# Side-chain substitutions in a minibinder against a Monosporascus cullin domain

The target is a cullin N-terminal domain-containing protein from an unclassified Monosporascus.

Target sequence: MRGYNAVFECLIPTRFRNGVEGRELYGRLESYLKGVATTVYKEARDLPDGSIVGFYNEQWDRWNYAAKRNRDLLRYFERHWITREMAVTKQGPSRSDIYEIVDLHMKLWTSTVFEPLQRRLNRSGEEHGIKAKGIDGGSE

Starting binder: MDREEIFKILEYIMAFFLFGADAFAKRIKNVSSSDAEILISMYKEFKKALEKFSKSSDSDDDDDDDFKDLFKLIKKIAKAILALIRRRR

Backbone model:
């Protein structure tokens, strides 16, 4: 805790605040990541079919790397707020919509980038022998 | 530092990882190219420190000597971003 306080007071003060502040941080994180993924989608959408799989795979590698680094950046928020909120929501009558940081990244990538491009990625992959990454992020 | 500033600082730090160095600079609107170059340099050091921290994370604990170096860089980056945010006001 001691090594985190000065930095997290600047970056993640919600580790010392009530659950309302933590939910706002989570919502802002989700919205920001959705916006980033939307930008990736729009750029990929405008590419020729011969370029789309290569661009997609390059951006997937970056997204996957960033998901792990953002988890490291937010590790205390995940360990203390996200884990508790998942446990609380799991006990309630509704299903949890709170994800661990890496899982949130993958959920947003799948819904925002992969699914809208899936048919083009499959078609281009068959023509050029290059397969899209990230499809099996949830299988392992 | 207010709540909005905190969220913007977090977004800028995450943007470096999500967009990379060159794309990061293009996606940060209203920041001069010299300020963006300073941030990119600091983020490169930050990336190295994070990778070192991530390698030791399998046996991770709350008594992190390796994380002290990471904290110094995060503070410098957060202060630099905060100054940029406030300069635009």
């Amino acid at each position: 805790m001691r090594g985190y306080n000065a930095v997290f007071e600047c970056l993640i003060p919600t580790r010392f605040r009530n659950g309302v502040e933590g939910r706002e941080l989570y919502g802002r994180l989700e919205s920001y990541l959705k916006g980033v993924a939307t930008t990736v989608y729009k750029e990929a959408r405008d590419l020729p079919d011969g370029s789309i799989v290569g661009f997609y795979n390059e951006q997937w590698d970056r997204w996957n790397y960033a998901a792990k680094r953002n988890r490291d950046l937010l590790r205390y928020f995940e360990r203390h707020w996200i884990t508790r909120e998942m446990a609380v929501t799991k006990q309630g009558p509704s299903r949890s919509d709170i994800y661990e940081i890496v899982d949130l990244h993958m959920k947003l990538w799948t819904s925002t980038v992969f699914e809208p491009l899936q048919r083009r990625l499959n078609r281009s992959g068959e023509e050029h022998g290059i397969k899209a990454k990230g499809i099996d992020g949830g299988s392992e | 530092m207010d709540r909005e500033e905190i969220f913007k600082i977090l977004e800028y730090i995450m943007a470096f990882f999500l967009f990379g160095a060159d794309a990061f600079a293009k996606r940060i609107k209203n920041v001069s190219s010299s300020d963006a170059e300073i941030l990119i340099s600091m983020y490169k050091e930050f990336k190295k420190a994070l990778e070192k921290f991530s390698k030791s994370s399998d046996s991770d604990d709350d008594d992190d000597d390796d994380f002290k170096d990471l904290f110094k860089l995060i503070k410098k980056i957060a202060k630099a971003i905060l100054a940029l945010i406030r300069r635009r006001r």

All structures and binding outcomes here were computed rather than measured.

## 1. Phe53→Trp

Predicted affinity rose with Phe53→Trp, which became the working design. In the binder's third helix, phenylalanine had rested against target Asp72 and Arg75, whereas tryptophan kept only Arg75. Binder Ser57 gained a backbone hydrogen bond to that arginine, and binder Asp62 lost its salt bridge to target Arg79. The broader ring may suit arginine's flat, charged end.

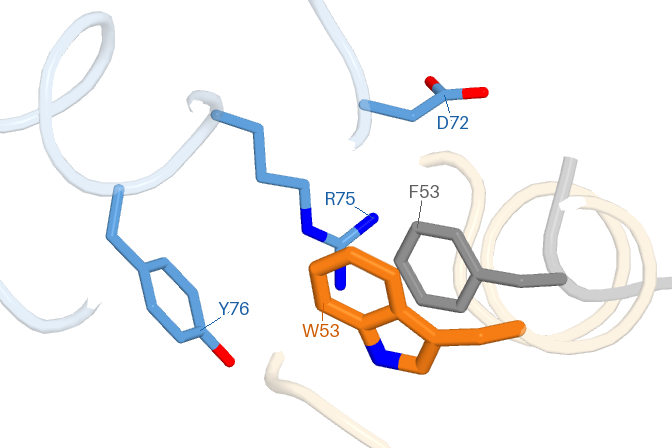
Phe53→Trp near target Asp72, Arg75 and Tyr76, with the old side chain gray, the new one orange and target residues blue. Throughout, dashed lines are the polar contacts of just the one model drawn; the text goes by what most predictions agree on, which may be fewer bonds.

## 2. Phe71→Leu

Phe71→Leu left predicted affinity about level and was not kept. Both side chains met target Phe8 from the fourth helix, so that contact did not seem to require an aromatic ring.

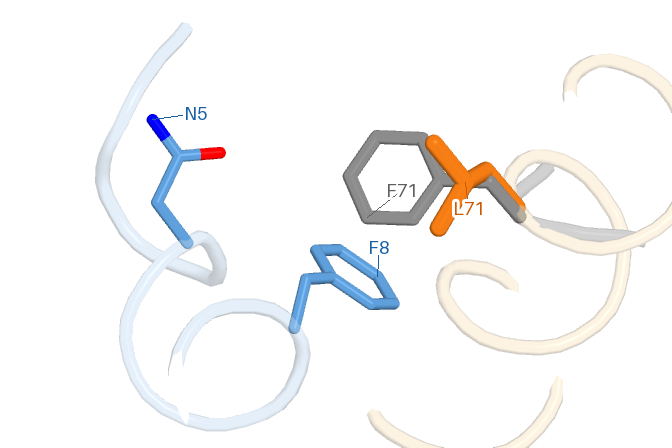
Phe71→Leu beside target Asn5 and Phe8.

## 3. Phe71→Val

The prediction was essentially unchanged by Phe71→Val, and the working design stayed. The shorter valine no longer reliably reached target Phe8, suggesting that this contact contributed little.

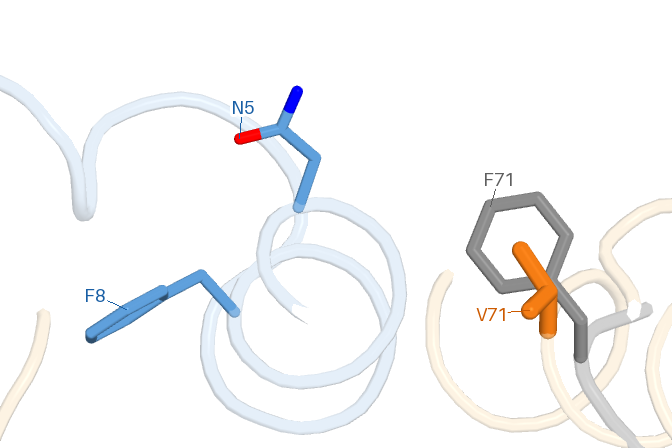
Phe71→Val with target Asn5 and Phe8.

## 4. Lys75→Ser/Leu82→Ile

Lys75→Ser/Leu82→Ile came out behind in the prediction and was dropped. In the fourth helix, position 75 traded a faint contact with target Asn5 for one with Tyr4, which binder Ile82 also grazed. Such marginal contacts did not explain the decline.

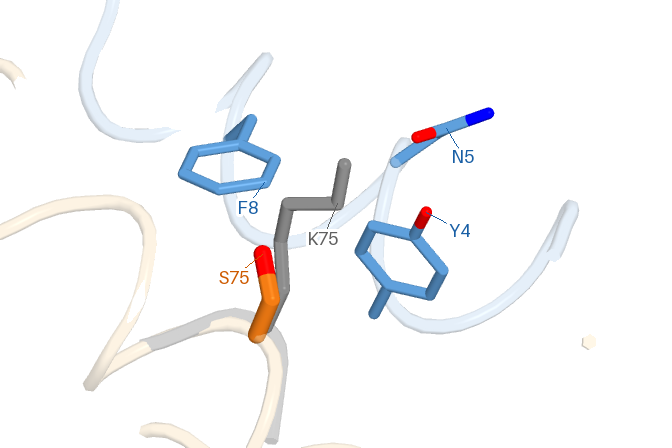
Lys75→Ser near target Tyr4, Asn5 and Phe8.

## 5. Ile9→Phe/Leu10→Ile/Phe17→Trp/Phe46→Ile

Predicted affinity fell with Ile9→Phe/Leu10→Ile/Phe17→Trp/Phe46→Ile, so the set was discarded. In the first helix, Phe9 lost target Val7 and Ile10 lost target Cys10, while Trp17 added Tyr65 and Asn70 to its existing partners, Ala66 and Arg69. Binder Ile46 reached target Leu11, but the binder shifted and lost its Ser54 hydrogen bond to target Asp72. Reshaping several hydrophobic side chains at once may have spoiled the fit.

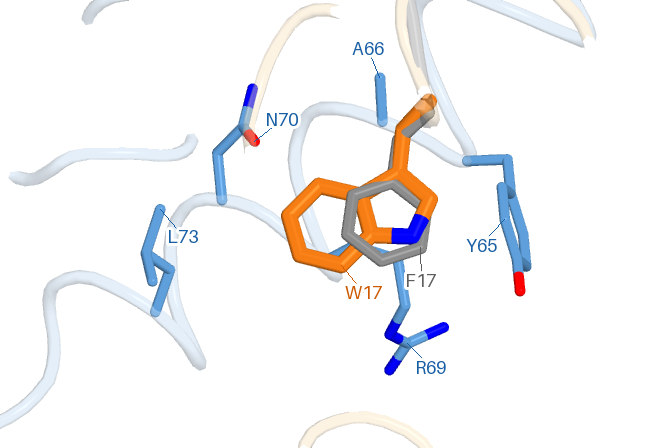
Phe17→Trp among target Tyr65, Ala66, Arg69, Asn70 and Leu73.

## 6. Glu4→Leu/Phe17→Trp/Phe19→Arg/Asp62→Gly

Glu4→Leu/Phe17→Trp/Phe19→Arg/Asp62→Gly was computed to be unfavorable and was rejected. Binder Trp17 hydrogen-bonded to target Asn70, and Arg19 preserved the contacts with target Val36 and Arg62. However, Leu4 and Gly62 gave up salt bridges to target Arg28 and Arg75, although binder Asp58 took over the latter. Removing acids from an arginine-rich interface was one plausible cost.

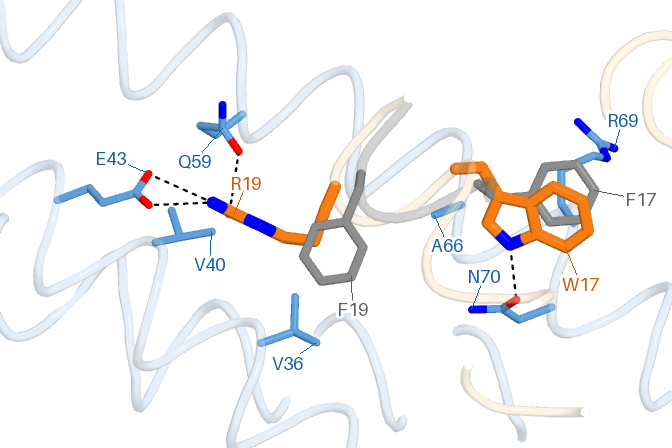
Phe17→Trp and Phe19→Arg with target residues including Val36, Ala66, Arg69 and Asn70.

## 7. Ile9→Met

Predicted affinity fell sharply with Ile9→Met, and isoleucine stayed. Methionine still touched target Val7, so the local contact did not explain the drop. Farther away, binder Glu51 left target Arg69 and Ser54 lost its bond to target Asp72, while new contacts formed around binder residues 53–60. The more rigid, branched isoleucine may have helped seat the first helix.

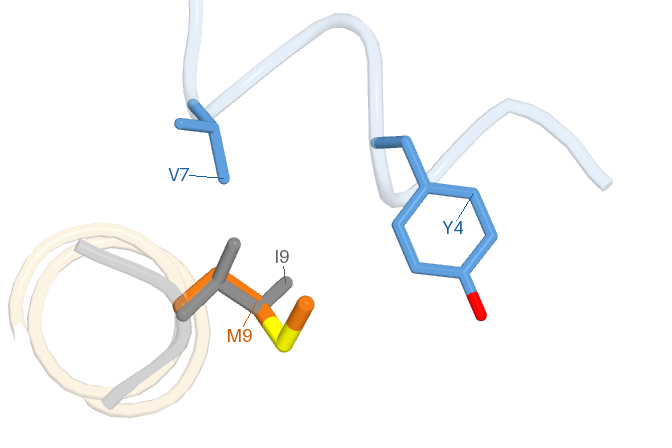
Ile9→Met beside target Tyr4 and Val7.

## 8. Ala15→Gly/Phe19→Tyr

Ala15→Gly/Phe19→Tyr came out ahead in the prediction and was carried forward. In the first helix, position 15 still only brushed target Tyr32. Tyr19 retained the ring contact with target Val36 but lost the backbone hydrogen bond to Arg62. Binder Glu51 gained a salt bridge to target Arg69, while Ser57 lost its backbone bond to Arg75. A small adjustment in seating may have helped, but neither substitution could be credited alone.

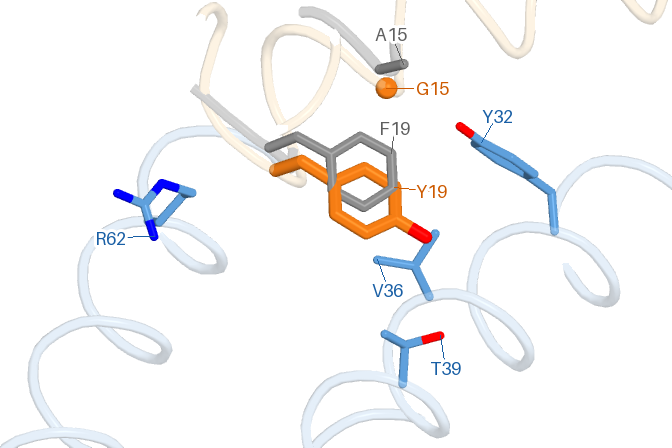
Phe19→Tyr and Ala15→Gly near target Tyr32, Val36, Thr39 and Arg62.

## 9. Phe17→His/Phe24→Trp/Lys47→Asn/Leu82→Asp

Phe17→His/Phe24→Trp/Lys47→Asn/Leu82→Asp made no clear difference to predicted affinity and was not adopted. Binder His17 hydrogen-bonded to target Asn70, and Asn47 to target Tyr65 and Arg69, while Trp24 and Asp82 remained peripheral. Binder Glu51 lost its polar links to the same Tyr65 and Arg69, so one network may simply have replaced another.

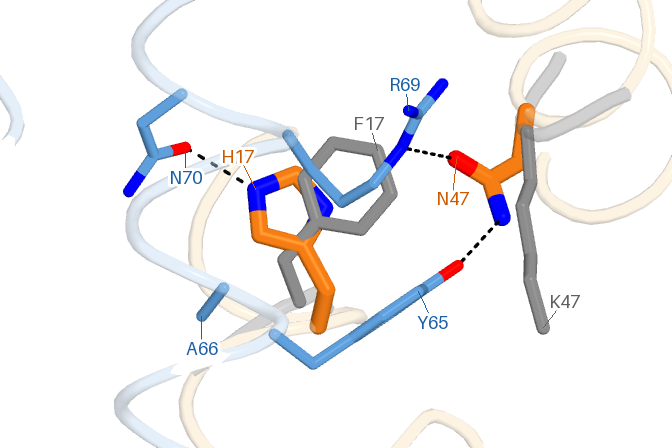
Phe17→His and Lys47→Asn facing target Tyr65, Ala66, Arg69 and Asn70.

## 10. Tyr19→Arg/Arg27→Glu/Glu51→Pro/Lys79→Met

Tyr19→Arg/Arg27→Glu/Glu51→Pro/Lys79→Met was computed to be strongly unfavorable and was dropped. Binder Arg19 exchanged target Val36 for a backbone bond to Arg62, and Glu27 and Met79 made no lasting contact. Pro51 lost target Tyr65 and Arg69, and as the binder moved, its Lys47, Leu50 and Trp53 also lost contacts. Proline lacks the amide hydrogen needed for helical bonding and may have distorted the third helix.

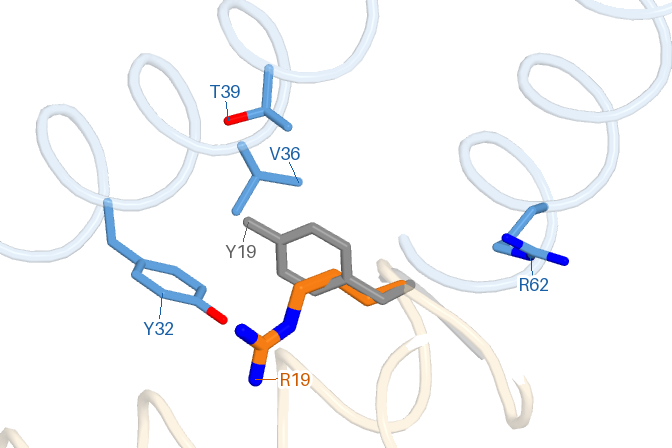
Tyr19→Arg with target Tyr32, Val36, Thr39 and Arg62.

## 11. Arg27→Ile

With Arg27→Ile, predicted affinity fell, and arginine was retained. This second-helix position lost only a glancing contact with target Thr39, while binder Trp53 gained one with target Asp72. Neither change readily accounted for the result.

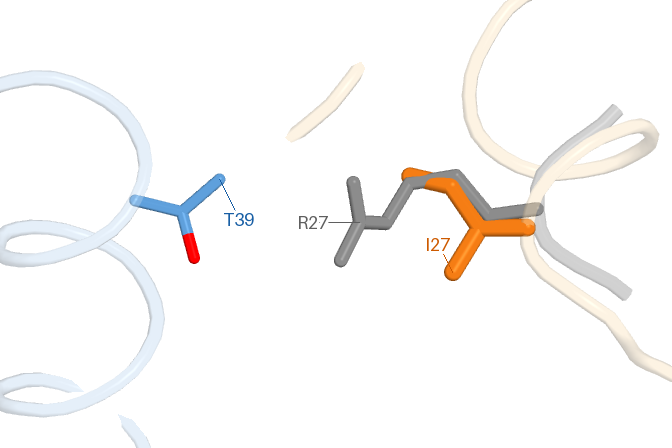
Arg27→Ile near target Thr39.

## 12. Glu4→Trp/Met14→Leu/Phe17→Lys/Glu51→Tyr

Glu4→Trp/Met14→Leu/Phe17→Lys/Glu51→Tyr came out far behind in the prediction and was discarded. The variant could not be placed reliably on the target, so its contacts were unknown. The original residues had supplied salt bridges to target Arg28 and Arg69, a methionine among Leu29, Tyr32 and Asn70, and a ring against Ala66. Putting lysine near target Arg69 may have added repulsion to the disruption.

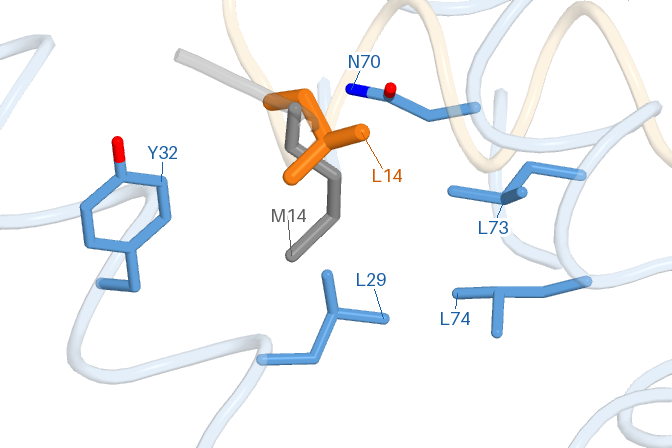
Met14→Leu, overlaid on the earlier design's pose, among target Leu29, Tyr32, Asn70, Leu73 and Leu74.

## 13. Glu11→Trp/Tyr19→Glu/Lys75→Leu/Lys79→Phe

A large fall in predicted affinity followed Glu11→Trp/Tyr19→Glu/Lys75→Leu/Lys79→Phe, which was rejected. Binder Trp11 spread across target Arg28, Leu29 and Tyr32, but Met14 lost target Tyr32 and Ile13 lost target Leu73. Binder Glu19 left target Val36 for a backbone bond to Arg62, Leu75 moved from target Tyr4 to Phe8, and Phe79 stayed clear. The bulky tryptophan may have crowded its neighbors out of position.

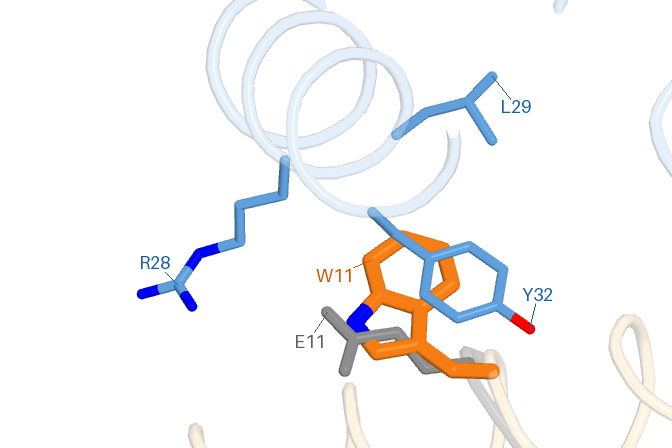
Glu11→Trp against target Arg28, Leu29 and Tyr32.

## 14. Tyr19→Leu/Ser54→Tyr/Lys75→Met/Lys79→Asn

Tyr19→Leu/Ser54→Tyr/Lys75→Met/Lys79→Asn lowered predicted affinity and was not kept. Binder Leu19 only skimmed target Val36, Met75 lost target Tyr4, and Asn79 remained out of contact. Tyr54 gave up serine's hydrogen bonds to target Asp72 and Arg75. The binder shifted and shed other third-helix contacts, perhaps because tyrosine was too large for serine's place.

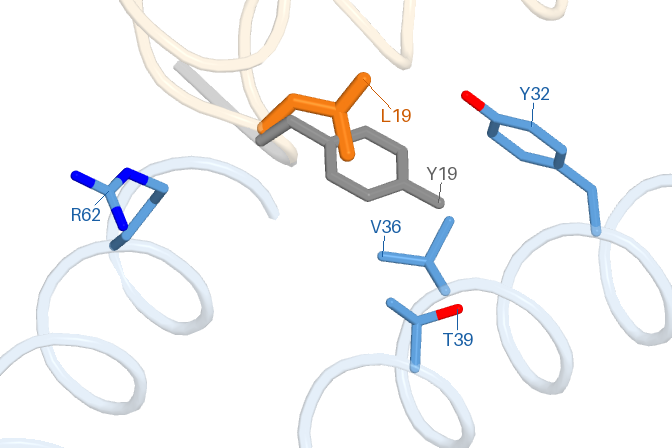
Tyr19→Leu near target Tyr32, Val36, Thr39 and Arg62.

## 15. Arg3→Lys/Phe7→Tyr/Phe71→Arg/Lys75→Ser

Arg3→Lys/Phe7→Tyr/Phe71→Arg/Lys75→Ser was computed to be favorable and became the working design. Binder Lys3 kept the salt bridge to target Glu24 and settled against the Asn18–Val20 loop, forming a backbone hydrogen bond with Asn18. Binder Met1 and Ile6 also engaged that loop. Tyr7 kept the ring's contacts with target Glu24, Leu25 and Arg28, reached Val20, and hydrogen-bonded to Glu24, which phenylalanine's side chain cannot do.

In the fourth helix, Arg71 exchanged target Phe8 for Tyr4 and a salt bridge to Glu9, while Ser75 only grazed target Asn5. Both the loop contacts and the new charge pair could have contributed.

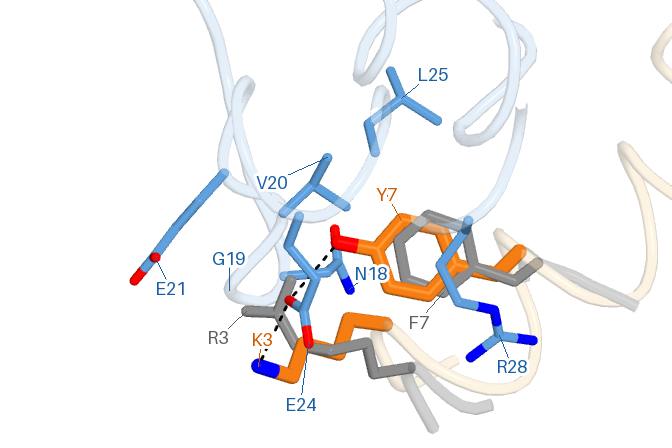
Phe7→Tyr and Arg3→Lys with target Asn18, Gly19, Val20, Glu24, Leu25 and Arg28.

## 16. Met14→Ile/Glu51→Ile

Predicted affinity declined with Met14→Ile/Glu51→Ile, and the pair was dropped. Binder Ile14 touched target Leu29, Tyr32 and Asn70, as methionine had. Ile51 still lay against target Arg69 but lost the salt bridge to it and the hydrogen bond to Tyr65. Along the first helix, Lys3, Glu11 and Ile13 lost their links to target Asn18, Arg28 and Leu73, respectively.

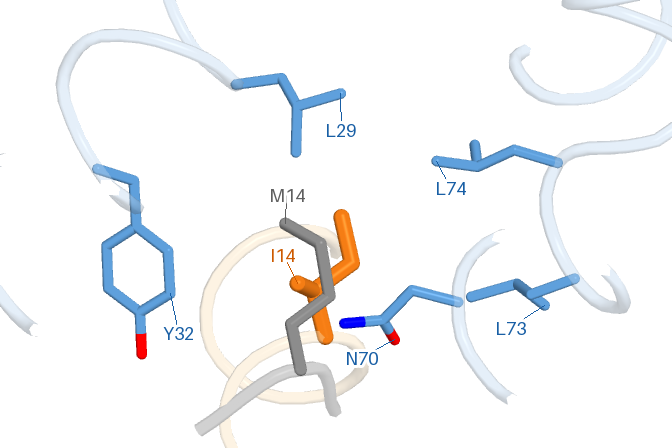
Met14→Ile among target Leu29, Tyr32, Asn70, Leu73 and Leu74.

## 17. Lys3→Asp/Trp53→Glu

Lys3→Asp/Trp53→Glu finished far behind in the prediction and was rejected. Binder Asp3 lost target Glu24 and the neighboring loop, plausibly through charge repulsion, and the binder shifted. Glu53 lost the ring's contacts with target Arg75 and Tyr76 and formed no stable salt bridge, despite its complementary charge.

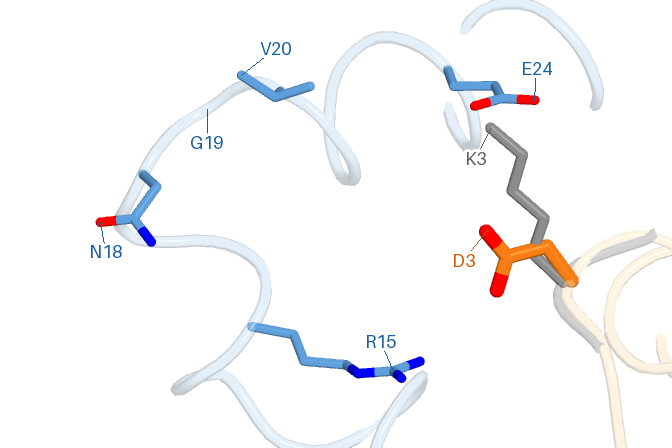
Lys3→Asp near target Arg15, Asn18, Gly19, Val20 and Glu24.

## 18. Glu51→Ile

On its own, Glu51→Ile left predicted affinity about the same, and the working design stood. Isoleucine again kept only a nonpolar contact with target Arg69, so glutamate's bonds to Tyr65 and Arg69 appeared dispensable. This pointed to Met14→Ile, alone or in combination, as the cost in trial 16. Flexible methionine may have fitted that site better than a branched side chain.

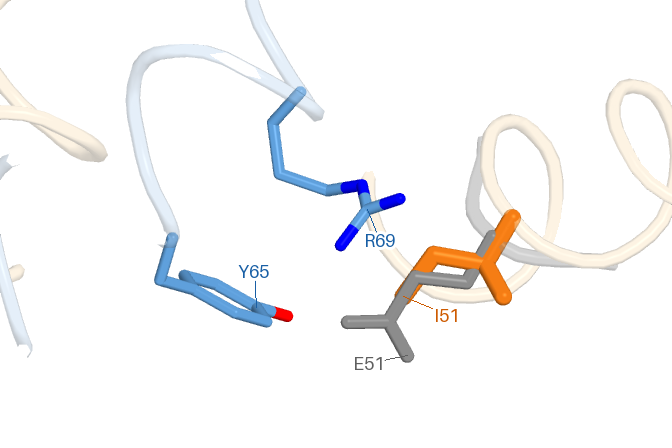
Glu51→Ile beside target Tyr65 and Arg69.

## What the predictions favor

The best design combined trials 1, 8 and 15. It came out far ahead of the start in predicted affinity, with a confidently modelled interface.

Final binder: MDKEEIYKILEYIMGFFLYGADAFAKRIKNVSSSDAEILISMYKEFKKALEKWSKSSDSDDDDDDDFKDLRKLISKIAKAILALIRRRR

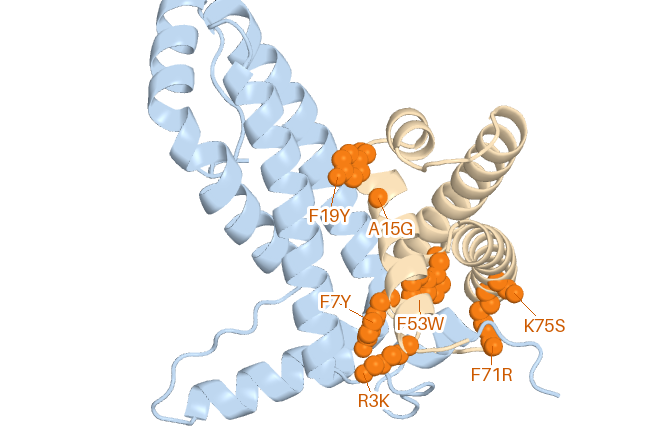
The final complex, with the target pale blue, the binder pale orange and side chains that differ from the start as orange spheres.

The binder's first helix carries much of the modelled interface. The predictions favor keeping Ile9 against target Val7, Met14 among target Leu29, Tyr32 and Asn70, and rings at 17 and 19 facing target Ala66 and Val36. Binder Leu18, never varied, fills a hydrophobic patch that includes target Leu33 and Trp63. Near target Glu24, the favored pairing is a positive residue at 3 and tyrosine at 7, supported only as part of a group, as is binder Arg71 opposite target Glu9. Binder Glu4 and Glu11 complement target Arg28.

On the third helix, the predictions favor tryptophan at 53 against target Arg75 and Tyr76, and probably a small hydrogen-bonding residue at 54 beside target Asp72. Position 51 tolerates the loss of its charge.

Methionine at 9 and isoleucine at 27 were each computed to be unfavorable alone. Grouped substitutions argue more tentatively against isoleucine at 14, acids at 3 or 53, nonaromatic residues at 19, tryptophan at 11 or 17, and proline within the third helix.